Mutational analysis of a minibinder against a bacterial pyridoxamine 5'-phosphate oxidase domain protein

A phenylalanine on a strand, between a basic patch and a partly acidic helix, is the most distinctive residue of the site examined here. The target is a bacterial pyridoxamine 5'-phosphate oxidase N-terminal domain-containing protein, and the binder is an 83-residue minibinder. All structures and binding changes are computational predictions, not observations.

Target sequence: MSNDLKAKIQSVLKDPQLGVLATIKDDAPWCRYVFIQTSEDLTIRCATFKNARKVNQIEANDEVHITAGITSLTDIKPYLQIQAKATLTTDQAEKDDFWNPGLEEIFEDQNDPNFAVLIMKPYKIEYCSQDKHVPEVLTL

Starting binder sequence: NKEEEKLKEELKKVKGLLKRLKKLFKRMKEKGFSDDEIATEVREAVLMFMLIGEEFDNEYIYEFLSNLLSMNYKEFEEVLKKV

Backbone model:
Amino acid sequence: MSNDLKAKIQSVLKDPQLGVLATIKDDAPWCRYVFIQTSEDLTIRCATFKNARKVNQIEANDEVHITAGITSLTDIKPYLQIQAKATLTTDQAEKDDFWNPGLEEIFEDQNDPNFAVLIMKPYKIEYCSQDKHVPEVLTL
Amino acid sequence: NKEEEKLKEELKKVKGLLKRLKKLFKRMKEKGFSDDEIATEVREAVLMFMLIGEEFDNEYIYEFLSNLLSMNYKEFEEVLKKV
Repeated sequence: MSNDLKAKIQSVLKDPQLGVLATIKDDAPWCRYVFIQTSEDLTIRCATFKNARKVNQIEANDEVHITAGITSLTDIKPYLQIQAKATLTTDQAEKDDFWNPGLEEIFEDQNDPNFAVLIMKPYKIEYCSQDKHVPEVLTL
Repeated sequence: NKEEEKLKEELKKVKGLLKRLKKLFKRMKEKGFSDDEIATEVREAVLMFMLIGEEFDNEYIYEFLSNLLSMNYKEFEEVLKKV
């Protein structure tokens, strides 16, 4: 059951994709699109400039929420509601591990001093699908 | 002041973007990609830059970036040759 649900969640997050990242600013929600990559343990990462607005907000409150899976009303498929804790890292090993050629248009290289990675660790994920009338919940 | 510091930072980021877009444009030309394929890749890079950066306070910088999202191959060629 739990292993089955984790696999379904991994399937939604398999490929790099757009998601919505919500942060807290002065007790109010702020959302933006981010391009996310997810590992097998469900850790979610995205690239950012070190001085981005979302970075300052996460430094003040590390509670974040992510939605992903649906980007079109004509493409009906499962989607996710993700509760996570976010941290910013400039650790070179983390930057090297995250780096891909697509980032060459945005950053000079993986050593670019403006390049940082947001690491988001989910602690609760809802999987929403047509198969069940209520979301299935994975707690991590 | 804080306005001048923010503008300098934004200009530095945009200058870096243009330099890297020029490299991308040249590489794809050398590899024989079509005009439409090149324009698409350059627009996608601009969009990713704007999403990663999140905010651009200066309206002229924002308008410039927004205009890049609408450019075709020939327009990119003209802009990037000045870089």

Each variant is made from the incumbent, the best design so far, and compared with it. Its mutations are carried forward only if it improves on that design. The first incumbent is the starting binder, which the model cannot place confidently on the target.

The mutation set I52V and E54W is predicted to underperform the incumbent. It shortens a hydrophobic side chain in binder helix 2 and replaces an acid in the following loop with a bulky aromatic ring. Neither design has a reliable pose, so contacts cannot explain the difference.

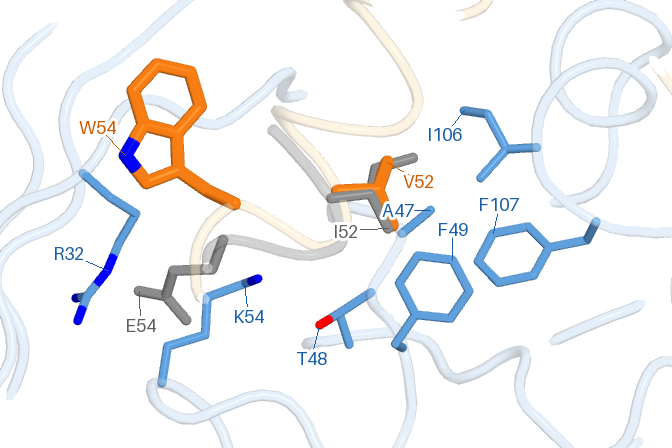
I52V and E54W, with old side chains in gray, new ones in orange and target residues, including Arg32, Phe49 and Ile106, in blue. Dashes in these pictures mark polar contacts in a single prediction; the text follows the consensus of the predictions, so the two can differ.

Per the model, K13E, K23R and E54K together probably lower affinity for the target. Charge is reversed at binder position 13 in helix 1 and position 54 in the loop, while position 23 stays basic. The binding geometry remains uncertain, leaving the cause open.

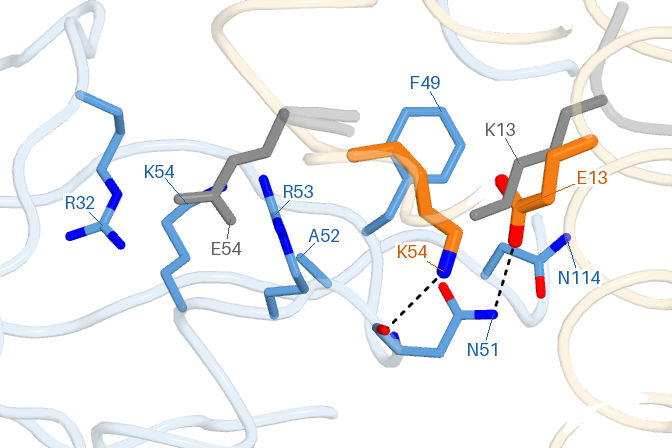
E54K and K13E with target Arg32, Phe49, Arg53 and Asn114.

The predicted affinity conferred by L24W, L51K and E54T trails that of the incumbent. Binder helix 1 receives a larger side chain, helix 2 trades a hydrophobic residue for a charged one, and the loop loses an acid. Again there is no dependable interface to interpret.

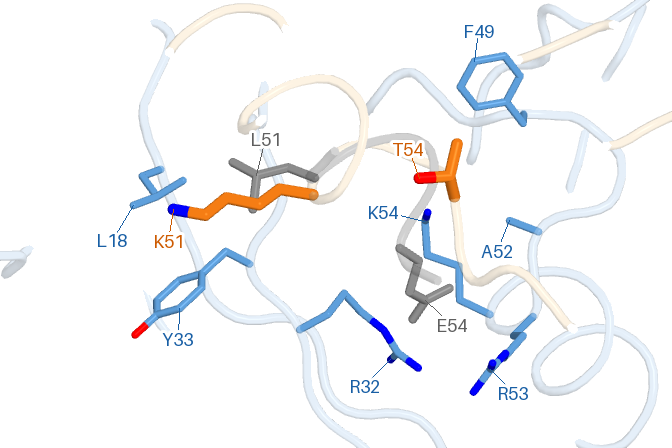
E54T and L51K with target Arg32, Tyr33 and Lys54.

The A45Q, I52M and F56S variant gains predicted affinity and becomes the incumbent. A defined interface now appears. In binder helix 2, Met52 packs against target Ala47, Phe49, Ile106 and Phe107, while its backbone hydrogen-bonds to target Thr48, Lys54 and the main chain of Phe49. Binder Gln45 rests against target Glu105, and Ser56 in the binder loop makes no lasting contact. Flexible, unbranched methionine may fit this hydrophobic pocket better than isoleucine or valine, although its contribution is not isolated.

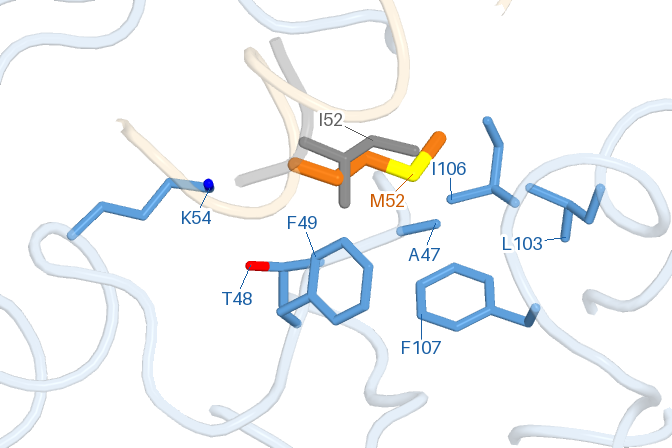
I52M with target Ala47, Phe49, Ile106 and Phe107.

The pair R20K and R27K underperforms the incumbent in the model. In the incumbent's helix 1, Arg20 hydrogen-bonds to the backbone of target Glu105 and Ile106, and Arg27 forms a salt bridge with Glu105. The lysines preserve charge, yet the pose becomes uncertain. This suggests that arginine's reach and branched hydrogen-bonding group matter at one or both positions.

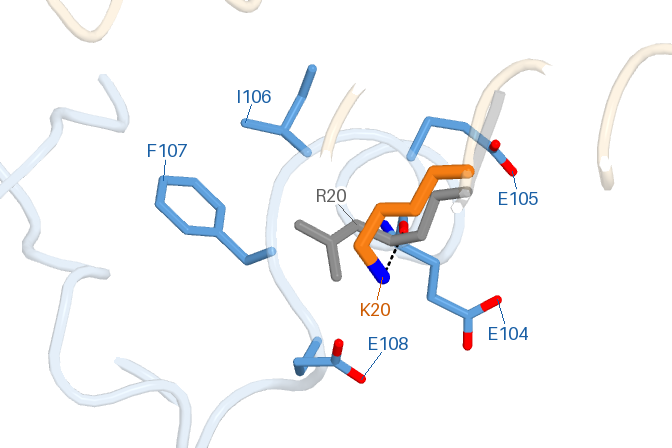
R20K with target Glu105, Ile106, Phe107 and Glu108.

Per the model, M48W, M52H and G53I probably lower affinity sharply. Before the change, binder Met48 lies against target Phe35 and Ile106, Met52 occupies the pocket, and Gly53 grazes target Phe49 and Ala52. Afterwards the binder has no settled placement. Added bulk along helix 2 and a polar ring in a hydrophobic pocket are both plausible causes.

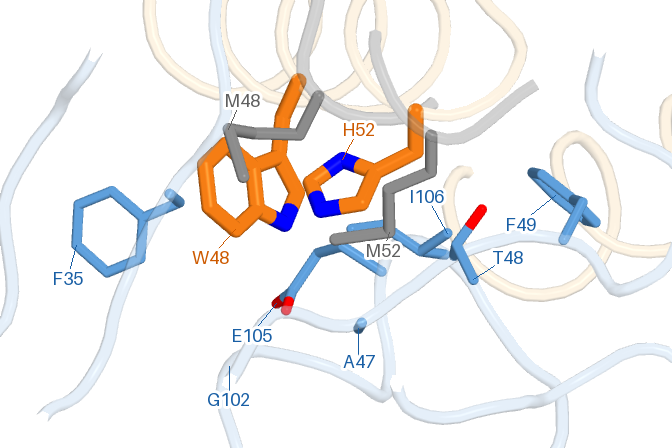
M52H and M48W with target Phe35, Phe49 and Ile106.

The computed affinity conferred by Q45F and L51E falls far below that of the incumbent. Binder Gln45 ordinarily contacts target Glu105, while binder Leu51 packs against target Tyr33 and hydrogen-bonds through its backbone to target Lys54. The variant cannot be positioned reliably. Either mutation could be a mismatch, since one offers a nonpolar ring to an acid and the other a charge to an aromatic surface.

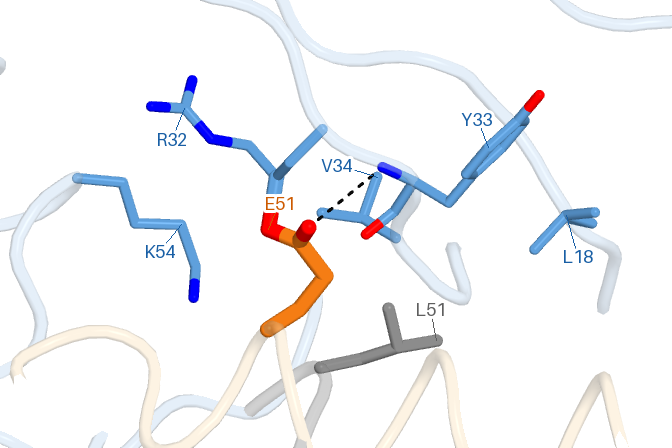
L51E with target Leu18, Tyr33 and Lys54.

The K13Y, R20Y and E55Y variant is expected to lose affinity. In the incumbent, binder Lys13 touches target Phe49 and Asn114 and hydrogen-bonds to Asn51, whereas binder Glu55 only brushes target Arg53. No clear pose survives the mutations. Tyrosine probably cannot reproduce the bonds from binder Arg20 to the target backbone, though the other changes may contribute.

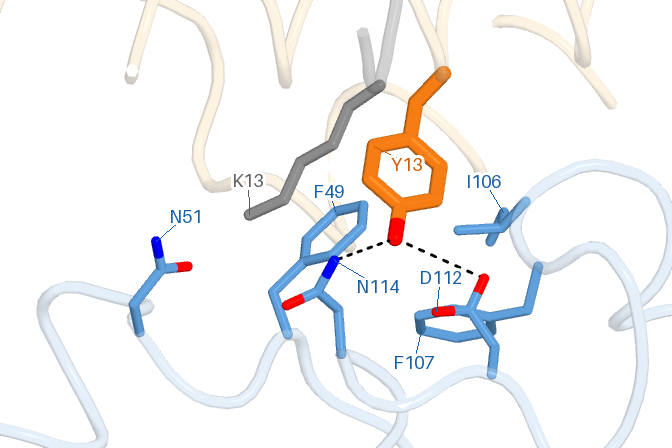
K13Y with target Phe49, Asn51 and Asn114.

The set E9D, G53A and E54K is predicted to underperform the incumbent by a wide margin. Binder Glu9 and Gly53 make only marginal contacts, but binder Glu54 forms salt bridges with the basic patch of target Arg32, Arg53 and Lys54. A lysine there would face like charges, which may explain why the modelled complex becomes unreliable. Losing the flexibility of glycine could add to the cost.

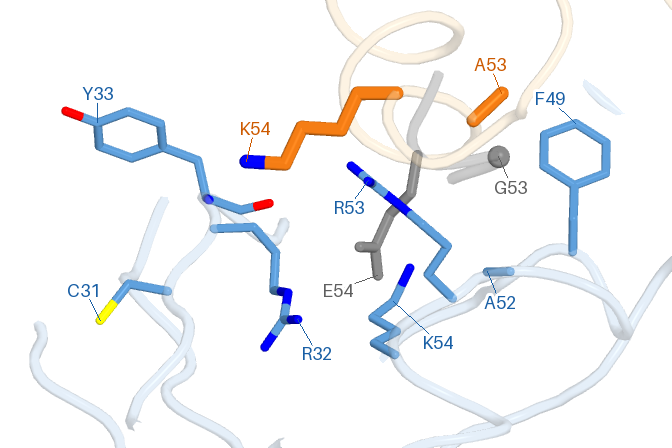
E54K and G53A with target Arg32, Ala52, Arg53 and Lys54.

According to the model, M52Q and G53W probably cause a large drop in affinity. Glutamine is close to methionine in length but brings a polar amide to the pocket around target Ile106 and Phe107. Tryptophan adds a large ring where binder helix 2 passes target Phe49 and Ala52. Either could account for the absence of a trustworthy pose.

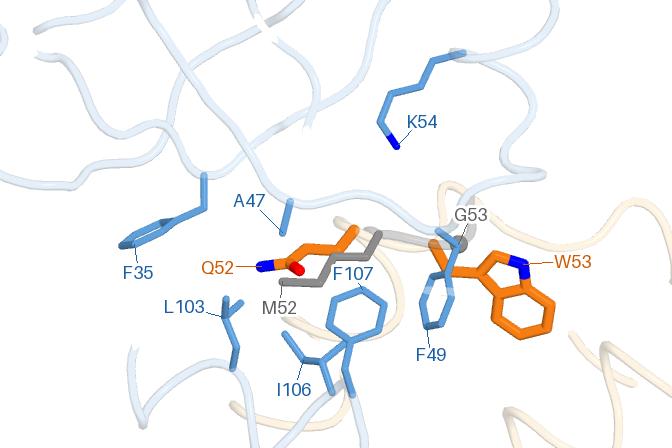
M52Q and G53W with target Phe49, Ile106 and Phe107.

The predicted affinity conferred by E54D and E55G exceeds that of the incumbent, and both mutations are carried forward. Binder Asp54 keeps the salt bridge to target Arg32 and the hydrogen bond to the backbone of target Lys54. It gives up the bridges to target Arg53 and Lys54, but its own backbone now bonds to Arg53. Binder Gly55, like the glutamate before it, only skims that arginine. A shorter acid beside a flexible glycine may let the loop sit more comfortably, even at the expense of ion pairing.

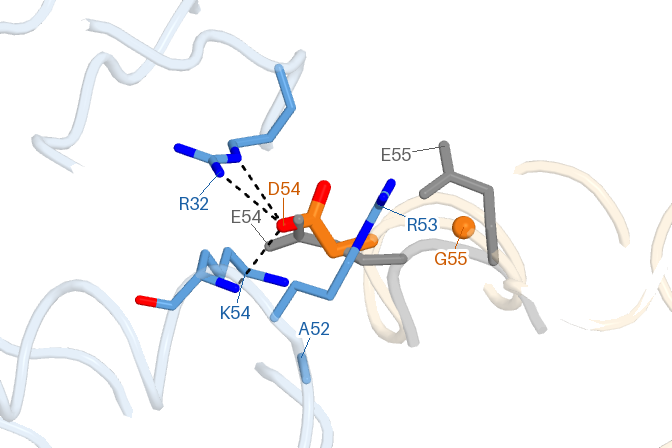
E54D and E55G with target Arg32, Arg53 and Lys54.

The R20E, D54T and D57A variant loses a great deal of predicted affinity. Binder position 20 now presents an acid near target Glu105, and binder Thr54 cannot form the salt bridge to target Arg32. The loop also loses Asp57, which has only slight contact with target Arg53. The pose is undetermined, plausibly because charge pairing suffers on both sides of the site.

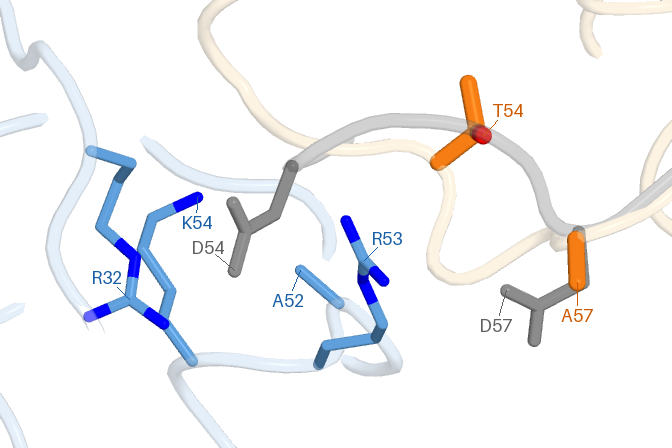
D54T and D57A, laid onto the earlier design's pose, with target Arg32, Arg53 and Lys54.

The pair K13Y and Q45P is computed to underperform the incumbent. Binder Tyr13 retains contact with target Asn114 but not Phe49, and binder Pro45 still meets target Glu105. Elsewhere, binder Asp57 gains packing against target Arg53, while binder Arg20 loses target Phe107 and binder Arg27 loses its salt bridge to Glu105. Proline may distort helix 2, or tyrosine may displace helix 1.

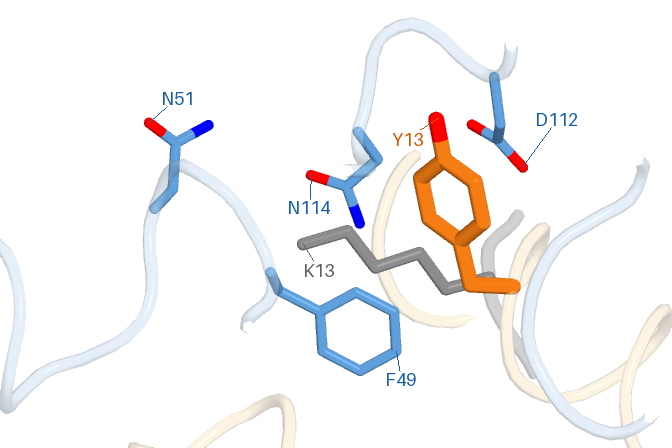
K13Y with target Phe49, Asn51, Asp112 and Asn114.

Per the model, L51K and D54E probably lower affinity severely. Lysine puts a charge where binder Leu51 covers target Tyr33, and glutamate lengthens the acid facing target Arg32. The binder no longer docks convincingly. Because an earlier incumbent holds a defined pose with Glu54, the loss of leucine is the likelier cause, though that design also differs at position 55.

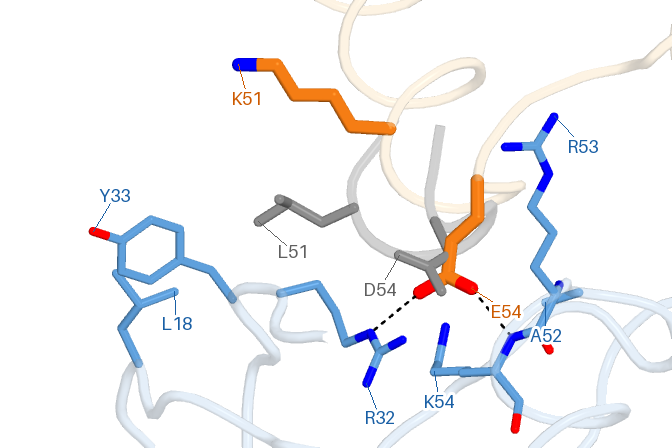
D54E and L51K with target Arg32, Tyr33 and Lys54.

The modelled affinity conferred by R20K, L51W and D54Y lags far behind that of the incumbent. The binder loses the arginine that bonds to the target backbone and the acid that pairs with target Arg32, and a much larger residue faces target Tyr33. With no reliable pose, these effects cannot be separated.

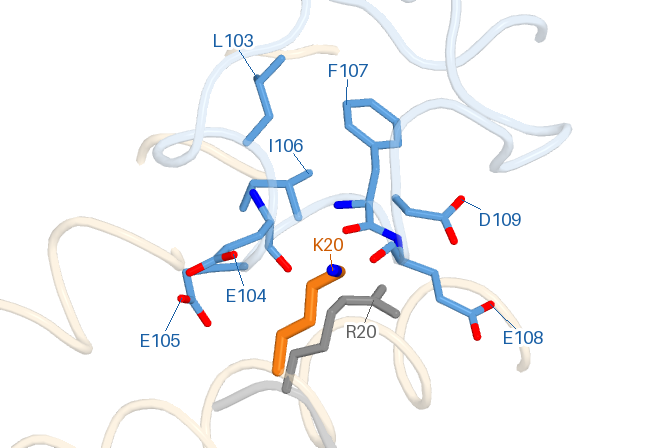
R20K, laid onto the earlier design's pose, with target Glu105, Ile106 and Phe107.

The L24F and M52S variant suffers a large loss of predicted affinity. In the incumbent, Leu24 of helix 1 leans on target Glu105, and binder Met52 reaches among target Ala47, Phe49, Ile106 and Phe107. The variant's placement is uncertain. Small, polar serine would probably leave that pocket unfilled, but this comparison alone cannot apportion the loss.

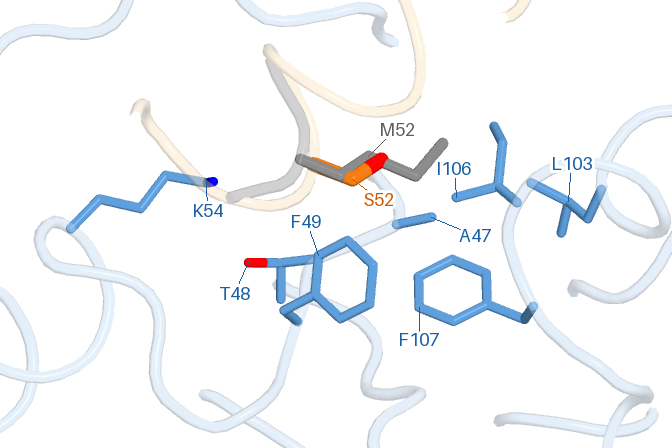
M52S with target Ala47, Phe49, Ile106 and Phe107.

The pair L24F and N58D is predicted to outperform the incumbent and is retained. Binder Phe24 packs against target Glu105 as leucine does, and binder loop position 58 has no persistent target contact in either form. The contacts therefore do not explain the gain, although a broader packing surface or more negative charge on the loop might help. Since Phe24 is tolerated here, M52S is the likelier source of the preceding loss.

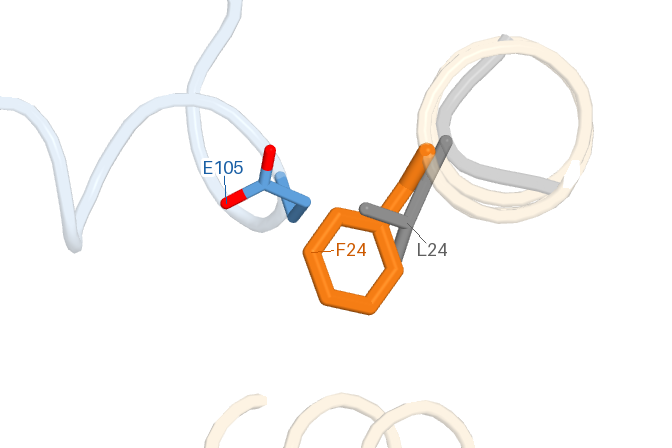
L24F with target Glu105.

Per the model, F49M and M52W probably reduce affinity greatly. The binder's own Phe49, in helix 2, packs against target Phe49 and Ile106 in the incumbent. The mutations remove that ring and introduce a larger one at binder position 52, and no credible pose remains. Tryptophan may be too bulky for the pocket, and the lost aromatic packing may also matter.

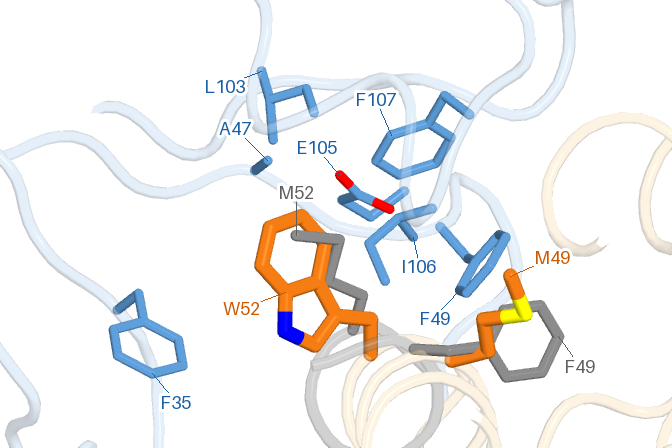
M52W and F49M with target Phe35, Phe49, Ile106 and Phe107.

The predicted affinity conferred by L17F, K23R and F49Y exceeds that of the incumbent, and all three are kept. In binder helix 1, Phe17 packs against target Glu105 and Ile106, which leucine scarcely reaches, while Arg23 makes no sustained target contact. Binder Tyr49 preserves the packing against target Phe49 and Ile106. Binder Met48 picks up contact with Ile106, and binder Asp54 stops packing against target Arg53. Fuller coverage of Ile106 is a plausible explanation, but no single mutation can be credited.

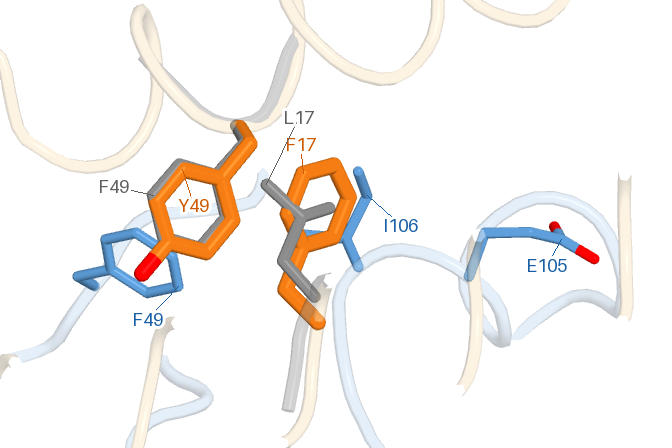
F49Y and L17F with target Phe49, Glu105 and Ile106.

This variant is the best design overall, with a confidently modelled interface and far better predicted binding than the starting binder. It carries L17F, K23R, L24F, A45Q, F49Y, I52M, E54D, E55G, F56S and N58D.

Final binder sequence: NKEEEKLKEELKKVKGFLKRLKRFFKRMKEKGFSDDEIATEVREQVLMYMLMGDGSDDEYIYEFLSNLLSMNYKEFEEVLKKV

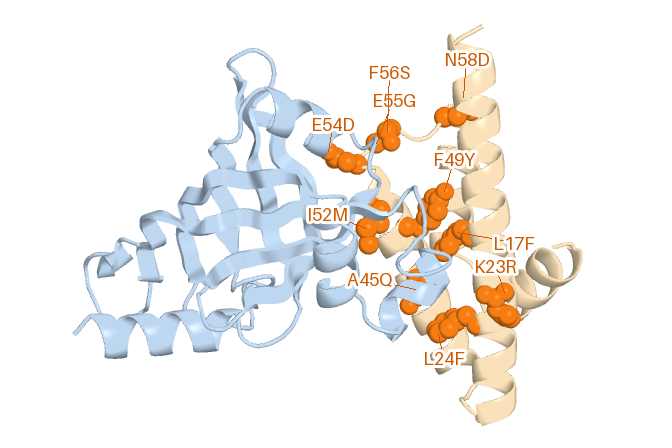
The final complex, with the target in pale blue, the binder in pale orange and side chains that differ from the start as orange spheres.

The predictions favor a binder with a hydrophobic center and oppositely charged flanks. At the center, binder Met52 fills the pocket formed by target Ala47, Phe49, Ile106 and Phe107 while its backbone bonds to the target strand. Binder Leu51 covers target Tyr33, and binder Met48 and aromatic residues at 17 and 49 surround target Ile106. On one flank, the basic patch around target Arg32 suits an acid at binder position 54, best as aspartate followed by glycine. On the other, target Glu105 and its neighboring backbone suit arginines at binder positions 20 and 27, with Phe24 and Gln45 packing alongside.

Because the mutations come in groups, the features to avoid are inferences. The predictions disfavor polar or oversized residues at binder position 52, charge or great bulk at 51, anything larger than glycine at 53, loss of the acid at 54, replacement of Arg20 even by lysine, and proline or phenylalanine at 45.